# Substitutions in a nanobody designed against PRELID2

The target is human PRELI domain-containing protein 2 (PRELID2).

Target sequence: MGVSVDVHQVYKYPFEQVVASFLRKYPNPMDKNVISVKIMEEKRDESTGVIYRKRIAICQNVVPEILRKSLSTLVILCWKKVSILKVPNIQLEEESWLNPRERNMAIRSHCLTWTQYASMKEESVFRESMENPNWTEFIQRGRISITGVGFLNCVLETFASTFLRQGAQKGIRIMEMLLKEQCGAPLAE

Starting nanobody, numbered sequentially rather than by an antibody scheme: EVQLVESGGGLVQPGGSLRLSCAASGFTFSSYNMYWVRQAPGKGLEWVSEISYSGSSTKYPDSVKGRFTISRDNAKNTLYLQMNSLRPEDTAVYYCARENPEYWFALLEGSEPYFDYRGQGTLVTVSS

Folding the sequences together gives this model.
């Protein structure tokens, strides 16, 4: 049900540097769609050292611009500019569990906008690479399920799969540029 | 559907050798860290070997280090275990196992197993 995209990437930087880059750049000059991020909750488990954090991000809604400029006539012709898609901003909830002792971090996020029409969820893990302790493995799964727009569900899910894949690749490029700027050249060995 | 099929077990004399194979299907084999585990009669599962997704890193417990070699062929979707200098205490059912990525996503929820799939196993009997 719905569409999903899986991503597996290795950043050639130590875990602490990758996580620090992921957590500290808000707003990021290279990700201009993120307007604000607010920490809603933070808990530290003294016995395990695990740090839980919940954040709400407000992002610019680029979906109407992308649909308007799409080359897909099916997306445009059927029912363009559906009013619910035109909200100016979208809200994302992110939860993270950072375990500094085990050198891993789990992240779950989902969209708070459009919940009556779509489920948009993402799960990610950063962990120290088994191949090289100076490298960080990134595993991500994004899922979109659209059920509330009738006969357009299949068309929108196909478009969303492409969008998810492009968004994941953009996120990887942003991380690599941040790491290069903050930490220098990747650690080859 | 994820499937792991082990083969190559059998009866062997102490000091002998066997090569186990595990044919993988239904998933992108080259993206997963893989493991060999074994279960001796009346005992729990014992970790035997581990190999990273690219094959560049391998690890072994002291009980088999120097005698067993894990390898993989990502083009053929196959995991191998070369077992040399076998001893009676190596007698067990050997399983090929895949690392469960959901284990990491469920760290605070705490109920996901470390391996999400393993095969039916192949029996290795070492006896004179």
């Amino acid at each position: 049900m719905g569409v999903s995209v899986d991503v597996h990437q290795v950043y050639k930087y130590p875990f602490e540097q990758v996580v620090a880059s992921f957590l500290r750049k808000y707003p990021n000059p290279m990700d201009k769609n993120v307007i604000s991020v607010k920490i809603m909750e933070e808990k530290r488990d003294e016995s395990t050292g695990v740090i839980y954090r919940k954040r709400i991000a407000i992002c610019q809604n680029v979906v109407p611009e992308i649909l308007r400029k799409s080359l897909s006539t099916l997306v445009i012709l059927c029912w363009k500019k559906v009013s619910i898609l035109k909200v100016p901003n979208i809200q994302l909830e992110e939860e993270s569990w950072l375990n500094p002792r085990e050198r891993n971090m789990a992240i779950r996020s989902h969209c708070l906008t459009w919940t009556q029409y779509a489920s948009m969820k993402e799960e990610s893990v950063f962990r120290e690479s088994m191949e090289n302790p100076n490298w960080t493995e990134f595993i991500q799964r994004g899922r979109i399920s659209i059920t509330g727009v009738g006969f357009l569900n299949c068309v929108l899910e196909t478009f969303a799969s492409t969008f998810l894949r492009q968004g994941a690749q953009k996120g990887i490029r942003i991380m690599e540029m941040l790491l290069k700027e903050q930490c220098g050249a990747p650690l080859a060995e | 559907e994820v499937q792991l099929v082990e083969s190559g077990g059998g009866l062997v004399q102490p000091g002998g050798s066997l090569r186990l194979s595990c044919a993988a299907s239904g998933f992108t084999f080259s993206s997963y860290n893989m493991y060999w585990v074994r279960q001796a009669p009346g005992k729990g599962l014992e970790w035997v070997s581990e190999i990273s997704y690219s094959g560049s890193s391998t690890k072994y417990p002291d009980s088999v280090k120097g005698r067993f070699t894990i390898s993989r062929d990502n083009a053929k979707n196959t995991l191998y275990l070369q077992m040399n200098s076998l001893r009676p205490e190596d007698t067990a059912v050997y399983y090929c196992a895949r690392e469960n990525p959901e284990y990491w996503f469920a760290l605070l929820e705490g109920s996901e197993p470390y391996f999400d799939y393993r095969g039916q196993g192949t029996l290795v009997t070492v006896s004179s």

All structures and binding outcomes here are computed predictions, not laboratory measurements.

## Round 1: p.Asn100Thr/p.Tyr114Glu

Both substitutions lie in the binder's third antigen-binding loop, CDR3. The starting design cannot be placed reliably on the target, so the old residues' contacts are unknown.

In predicted binding, the variant far outperforms the start and becomes the current lead. Thr100 rests against target Arg141, while Glu114 makes no lasting contact. Threonine's branched side chain may help shape the loop, but neither substitution can be credited alone.

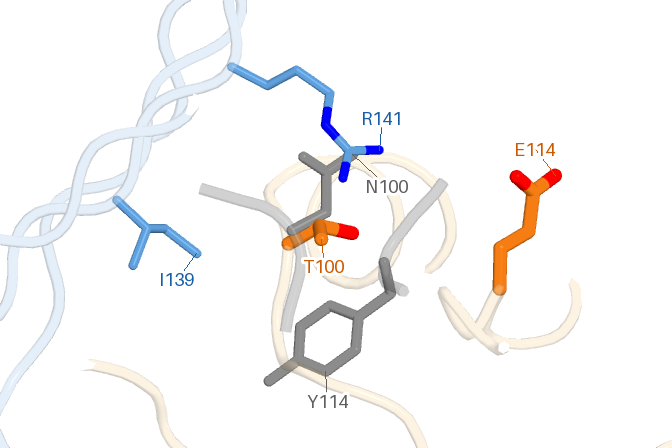
The p.Asn100Thr/p.Tyr114Glu sites, with the old binder overlaid on the new pose, showing old side chains in gray, new ones in orange and target Ile139 and Arg141 in blue. Throughout, dashed lines are the polar contacts of just the one model drawn; the text counts only contacts that most of the models share.

## Round 2: p.Tyr53Asn/p.Trp104Gln

Binder Tyr53, in CDR2, lies against target His8, Val10, Glu131 and Glu137. Binder Trp104, in CDR3, covers target Val125 and Arg127.

Carrying these smaller, polar residues, the binder is predicted to attach far less firmly, and both are discarded. No dependable binding pose remains. Amides probably cannot replace the broad packing surfaces of aromatic rings, although either loss could be responsible.

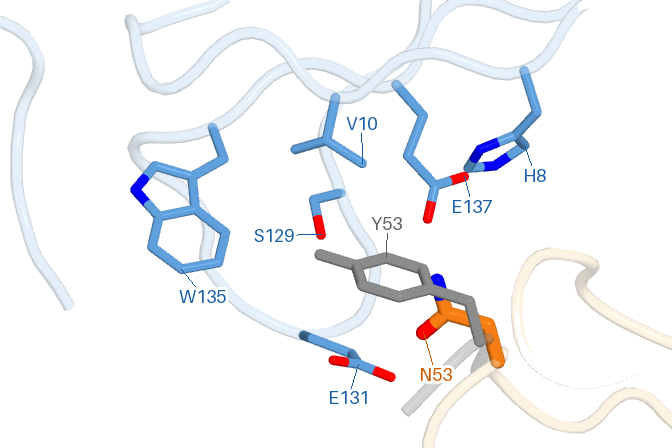
The p.Tyr53Asn site with target His8, Val10, Glu131 and Glu137.

## Round 3: p.Leu108Tyr

Binder Leu108, in CDR3, touches target Trp97.

With tyrosine here, the design is expected to be a far weaker binder than the current lead, so leucine stays. The model finds no reliable pose, leaving no contacts to explain the drop.

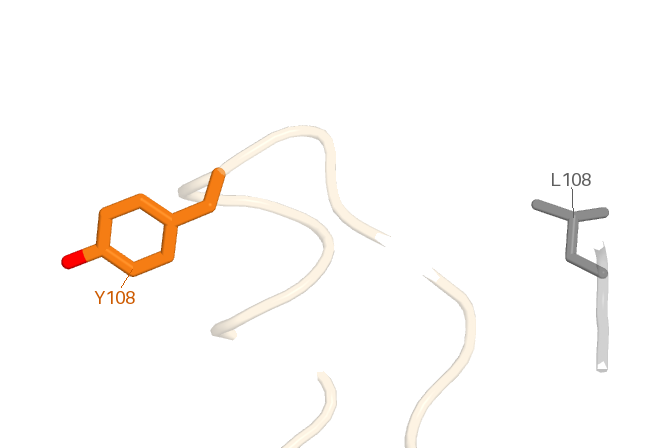
The p.Leu108Tyr site, with the old binder overlaid on the new pose.

## Round 4: p.Tyr32Trp/p.Tyr117Glu

Binder Tyr32, in CDR1, touches target His8, whereas Tyr117, in CDR3, has no consistent partner.

Predicted affinity increases, and this variant becomes the current lead. Trp32 spreads across target Asp6, Val7, His8 and Ile139. Glu117 forms a salt bridge with target Arg141, despite lying near the similarly charged Asp6. Elsewhere, binder Trp104 gains target Asn104, binder Pro101 loses target Gln140, and binder Glu102 gives up both its bridge to Arg141 and its unfavorable proximity to target Glu123. The wider ring, the rearranged charge pairing or both could explain the gain.

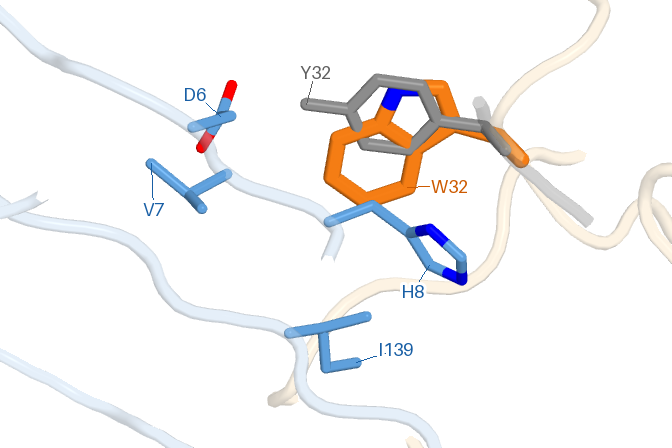
The p.Tyr32Trp site with target Asp6, Val7, His8 and Ile139.

## Round 5: p.Arg98Lys/p.Leu108Tyr/p.Ser111Lys

In the binder's CDR3, Arg98 forms a salt bridge with target Asp6 near the positive Arg141. Binder Leu108 touches target Trp97, and Ser111 has no stable contact.

The modelled complex stays about as strong as before, and the current lead is kept. Lys98 preserves arginine's charge interactions. Tyr108 reaches target Val50, Trp97, Asn99 and Ala106, hydrogen-bonding to Asn104 and the Asn99 backbone. Binder Lys59 also approaches target Arg127, a possible offsetting repulsion.

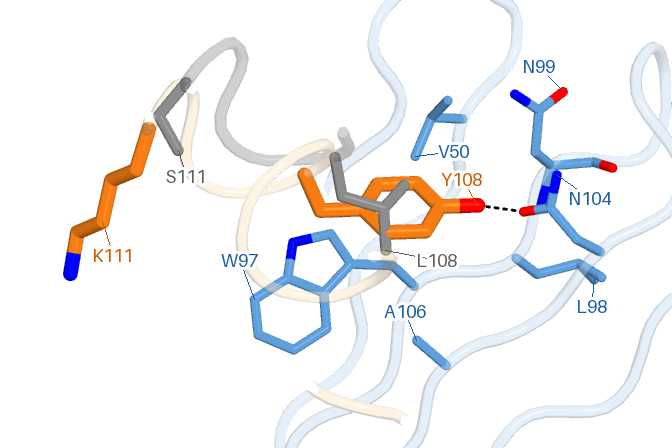
The p.Leu108Tyr/p.Ser111Lys sites with target Val50, Trp97, Asn99, Asn104 and Ala106.

## Round 6: p.Leu108Met/p.Glu114Thr

Binder Leu108 meets only target Trp97, and binder Glu114 has no regular partner.

The variant's predicted binding parallels that of the current lead, so neither substitution is kept. Flexible Met108 touches target Trp97, Asn104 and Ala106, while Thr114 stays unengaged. Additional contacts need not mean a better design.

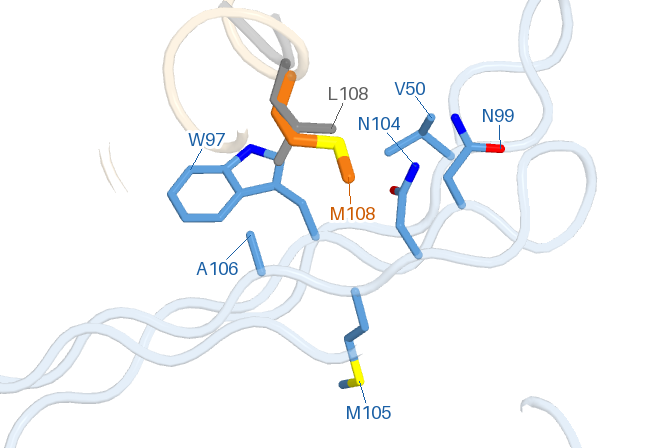
The p.Leu108Met site with target Trp97, Asn104 and Ala106.

## Round 7: p.Leu108Tyr

Binder Leu108, beside target Trp97, again changes alone, now in a design containing Trp32 and Glu117.

The binder is predicted to attach about as firmly as the current lead, which stands. Tyr108 fits against target Val50, Trp97, Asn99 and Ala106 and hydrogen-bonds to Asn104. Binder Asp116 gains a salt bridge to target Arg143. Against this, binder Lys59 nears target Arg127, and binder Tyr53 loses its hydrogen bond to target Glu131, so the effects may cancel.

The contrast with round 3 shows that a substitution's effect depends on its background. The round 4 pair may steady the pose enough to accommodate tyrosine.

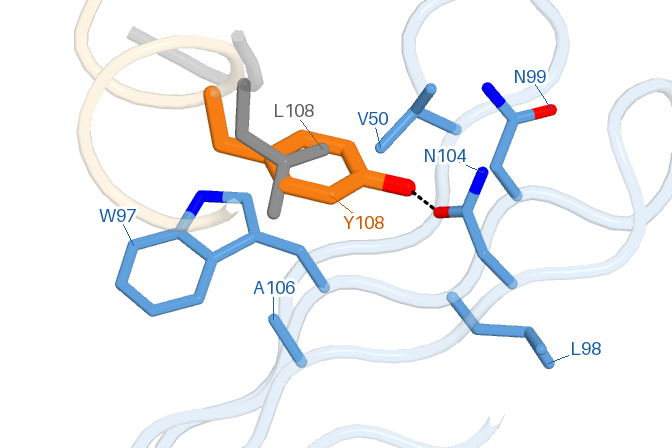
The p.Leu108Tyr site with target Val50, Trp97, Asn99, Asn104 and Ala106.

## Round 8: p.Ser57Thr/p.Thr100Tyr/p.Trp104Phe

Binder Ser57, in CDR2, touches target Met130 and hydrogen-bonds to its backbone. Binder Thr100 meets target Arg141, and binder Trp104 covers target Asn104, Val125 and Arg127.

This design is predicted to be a weaker binder than the current lead and is set aside. Thr57 and Tyr100 keep the old partners, while Phe104 trades target Asn104 for Ile139. Binder Pro101 and Glu102 gain packing, the latter against like-charged target Glu123. However, binder Tyr53 loses its hydrogen bond to target Glu131, Glu99 its packing with target Ile139, and Glu109 its bridge to target Arg108. Altered bulk may shift the loops, but no single substitution can be blamed.

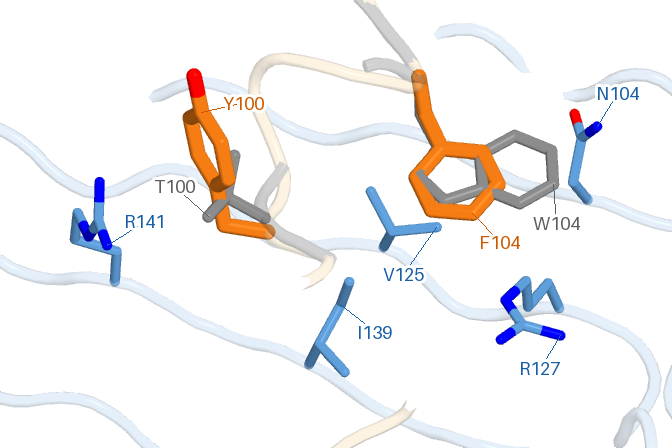
The p.Thr100Tyr/p.Trp104Phe sites with target Asn104, Val125, Arg127, Ile139 and Arg141.

## Round 9: p.Leu108Tyr/p.Ser111Lys

Binder Leu108 leans on target Trp97, while binder Ser111 makes no persistent contact.

Computed affinity increases slightly, making this variant the current lead. Tyr108 again covers target Val50, Trp97, Asn99 and Ala106 and hydrogen-bonds to Asn104, as suits a ring with a polar tip. Binder Tyr53 loses its hydrogen bond to target Glu131.

Only Lys111 separates this design from round 7, yet it has no steady partner on the target. Its small benefit is presumably indirect.

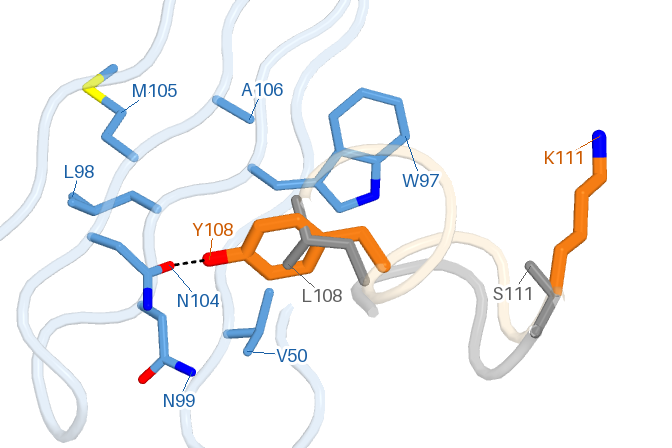
The p.Leu108Tyr/p.Ser111Lys sites with target Val50, Trp97, Asn99, Asn104 and Ala106.

## Round 10: p.Glu114Gln/p.Phe115Trp

Neither Glu114 nor Phe115, in the binder's CDR3, consistently touches the target.

The complex's predicted strength stays much as before, and the pair is dropped. The replacements are equally unengaged, which probably explains why removing a charge and enlarging a ring matter little.

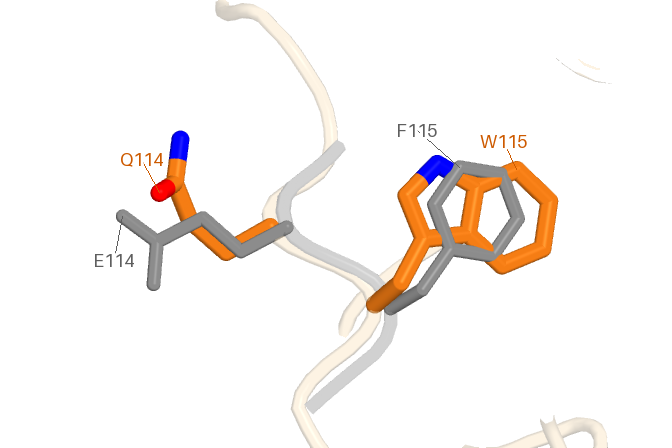
The p.Glu114Gln/p.Phe115Trp sites, with no target residue near enough to draw.

## Round 11: p.Glu114Thr/p.Phe115Trp/p.Asp116Gln

Of these binder CDR3 residues, only Asp116 engages the target, through a salt bridge to Arg141.

Modelled binding is on a par with the current lead, which is retained. Gln116 hydrogen-bonds to Arg141, Thr114 and Trp115 find no partners, and binder Tyr53 loses contact with target His8. A neutral hydrogen bond apparently can replace this bridge, perhaps because binder Glu117 still supplies negative charge.

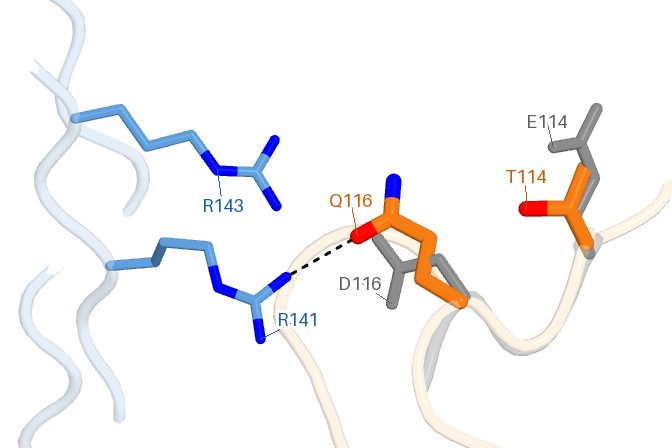
The p.Glu114Thr/p.Asp116Gln sites with target Arg141 and Arg143.

## Round 12: p.Tyr108Met/p.Glu114Thr/p.Glu117Leu

Binder Tyr108 covers the patch around target Trp97, binder Glu114 is unengaged, and binder Glu117 pairs with target Arg141 near Asp6.

Carrying these substitutions, the binder is expected to attach slightly less firmly, so none is kept. Met108 touches only Trp97, and neither Thr114 nor Leu117 holds a contact. Losing tyrosine's interactions, the salt bridge or both probably accounts for the decline. Binder Glu102 may soften it through new bridges to target Arg141 and Arg143.

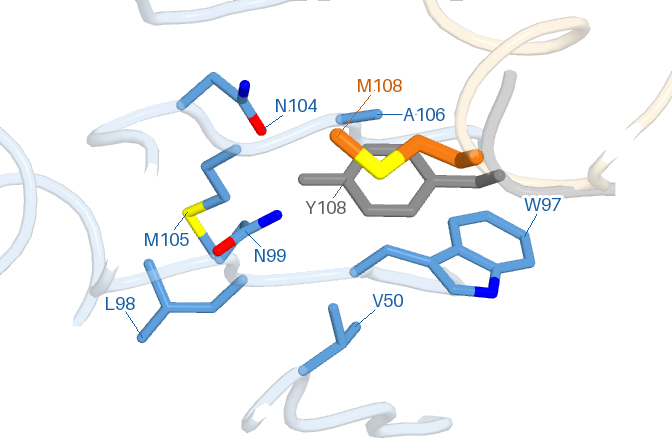
The p.Tyr108Met site with target Val50, Trp97, Asn99, Asn104 and Ala106.

## Round 13: p.Glu50Arg

Binder Glu50, in CDR2, forms a salt bridge with target Arg127 and touches Met130.

The variant is predicted to bind much like the current lead, and glutamate stays. Arg50 keeps the Met130 contact but loses the bridge. That pairing seems dispensable, possibly because binder Glu99 also pairs with Arg127.

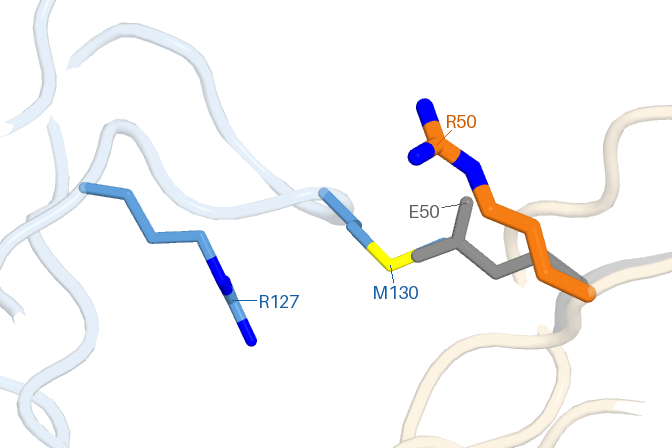
The p.Glu50Arg site with target Arg127 and Met130.

## Round 14: p.Glu114Thr/p.Phe115Trp

Binder Glu114 and Phe115, both without lasting target contacts, now change with Asp116 left in place.

Predicted affinity roughly matches that of the current lead, which is unchanged. Neither new residue engages the target, again suggesting that these positions are tolerant in this background.

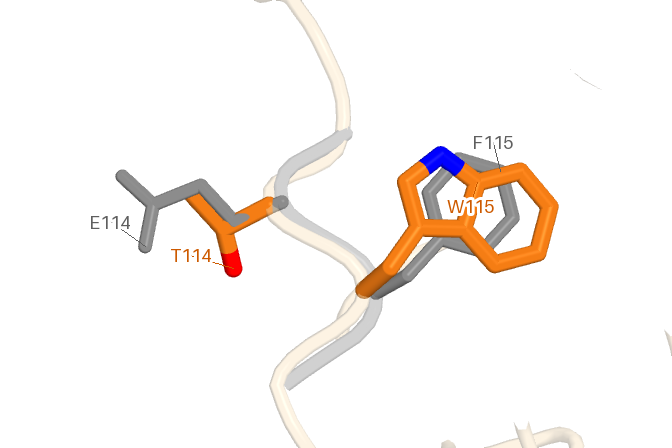
The p.Glu114Thr/p.Phe115Trp sites, with no target residue near enough to draw.

## The final design

The best design comes from round 9 and carries p.Tyr32Trp/p.Asn100Thr/p.Leu108Tyr/p.Ser111Lys/p.Tyr114Glu/p.Tyr117Glu. It is predicted to bind far better than the start, with a confidently modelled interface.

Final sequence: EVQLVESGGGLVQPGGSLRLSCAASGFTFSSWNMYWVRQAPGKGLEWVSEISYSGSSTKYPDSVKGRFTISRDNAKNTLYLQMNSLRPEDTAVYYCARETPEYWFALYEGKEPEFDERGQGTLVTVSS

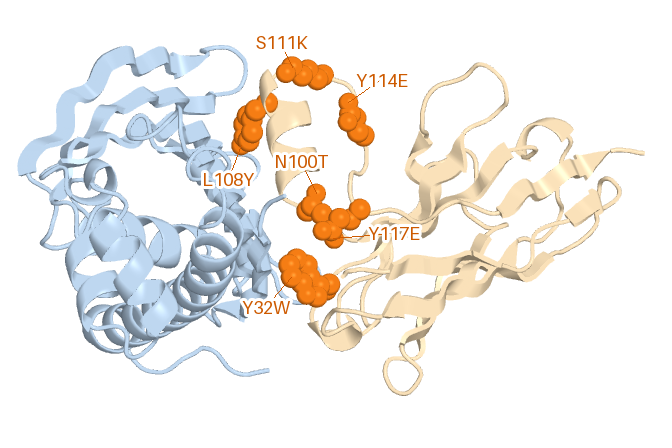
The final complex, with the target in pale blue, the binder in pale orange and side chains that differ from the start as orange spheres.

## What PRELID2 wants from a binder

The predictions favor aromatic side chains spread over the target's strands. Binder Trp32 and Tyr53 cover the area around target His8, binder Trp104 lies on target Val125 and Arg127, and binder Phe105 and Tyr108 meet target Trp97 and Ala106. Tyrosine's advantage at 108 is small at best and depends on the surrounding sequence.

Small polar residues complete the modelled fit. Binder serines 52, 54, 56 and 57 hydrogen-bond to the target's Met130–Glu131 loop, and binder Thr100 sits against target Arg141. Acidic binder residues face target arginines: Glu99 meets Arg127, Glu109 meets Arg108, and Asp116 and Glu117 meet Arg141. Binder Arg98 supplies a positive partner for target Asp6. Many of these positions are never varied, and the bridges from binder positions 50 and 116 appear replaceable.

The predictions argue against replacing binder Tyr53 and Trp104 together with smaller polar residues, against the round 8 combination that enlarges position 100 and shrinks 104, and mildly against giving up Tyr108 and Glu117 together. Once the pose is established, they show little to gain from further changes at binder positions 114 and 115.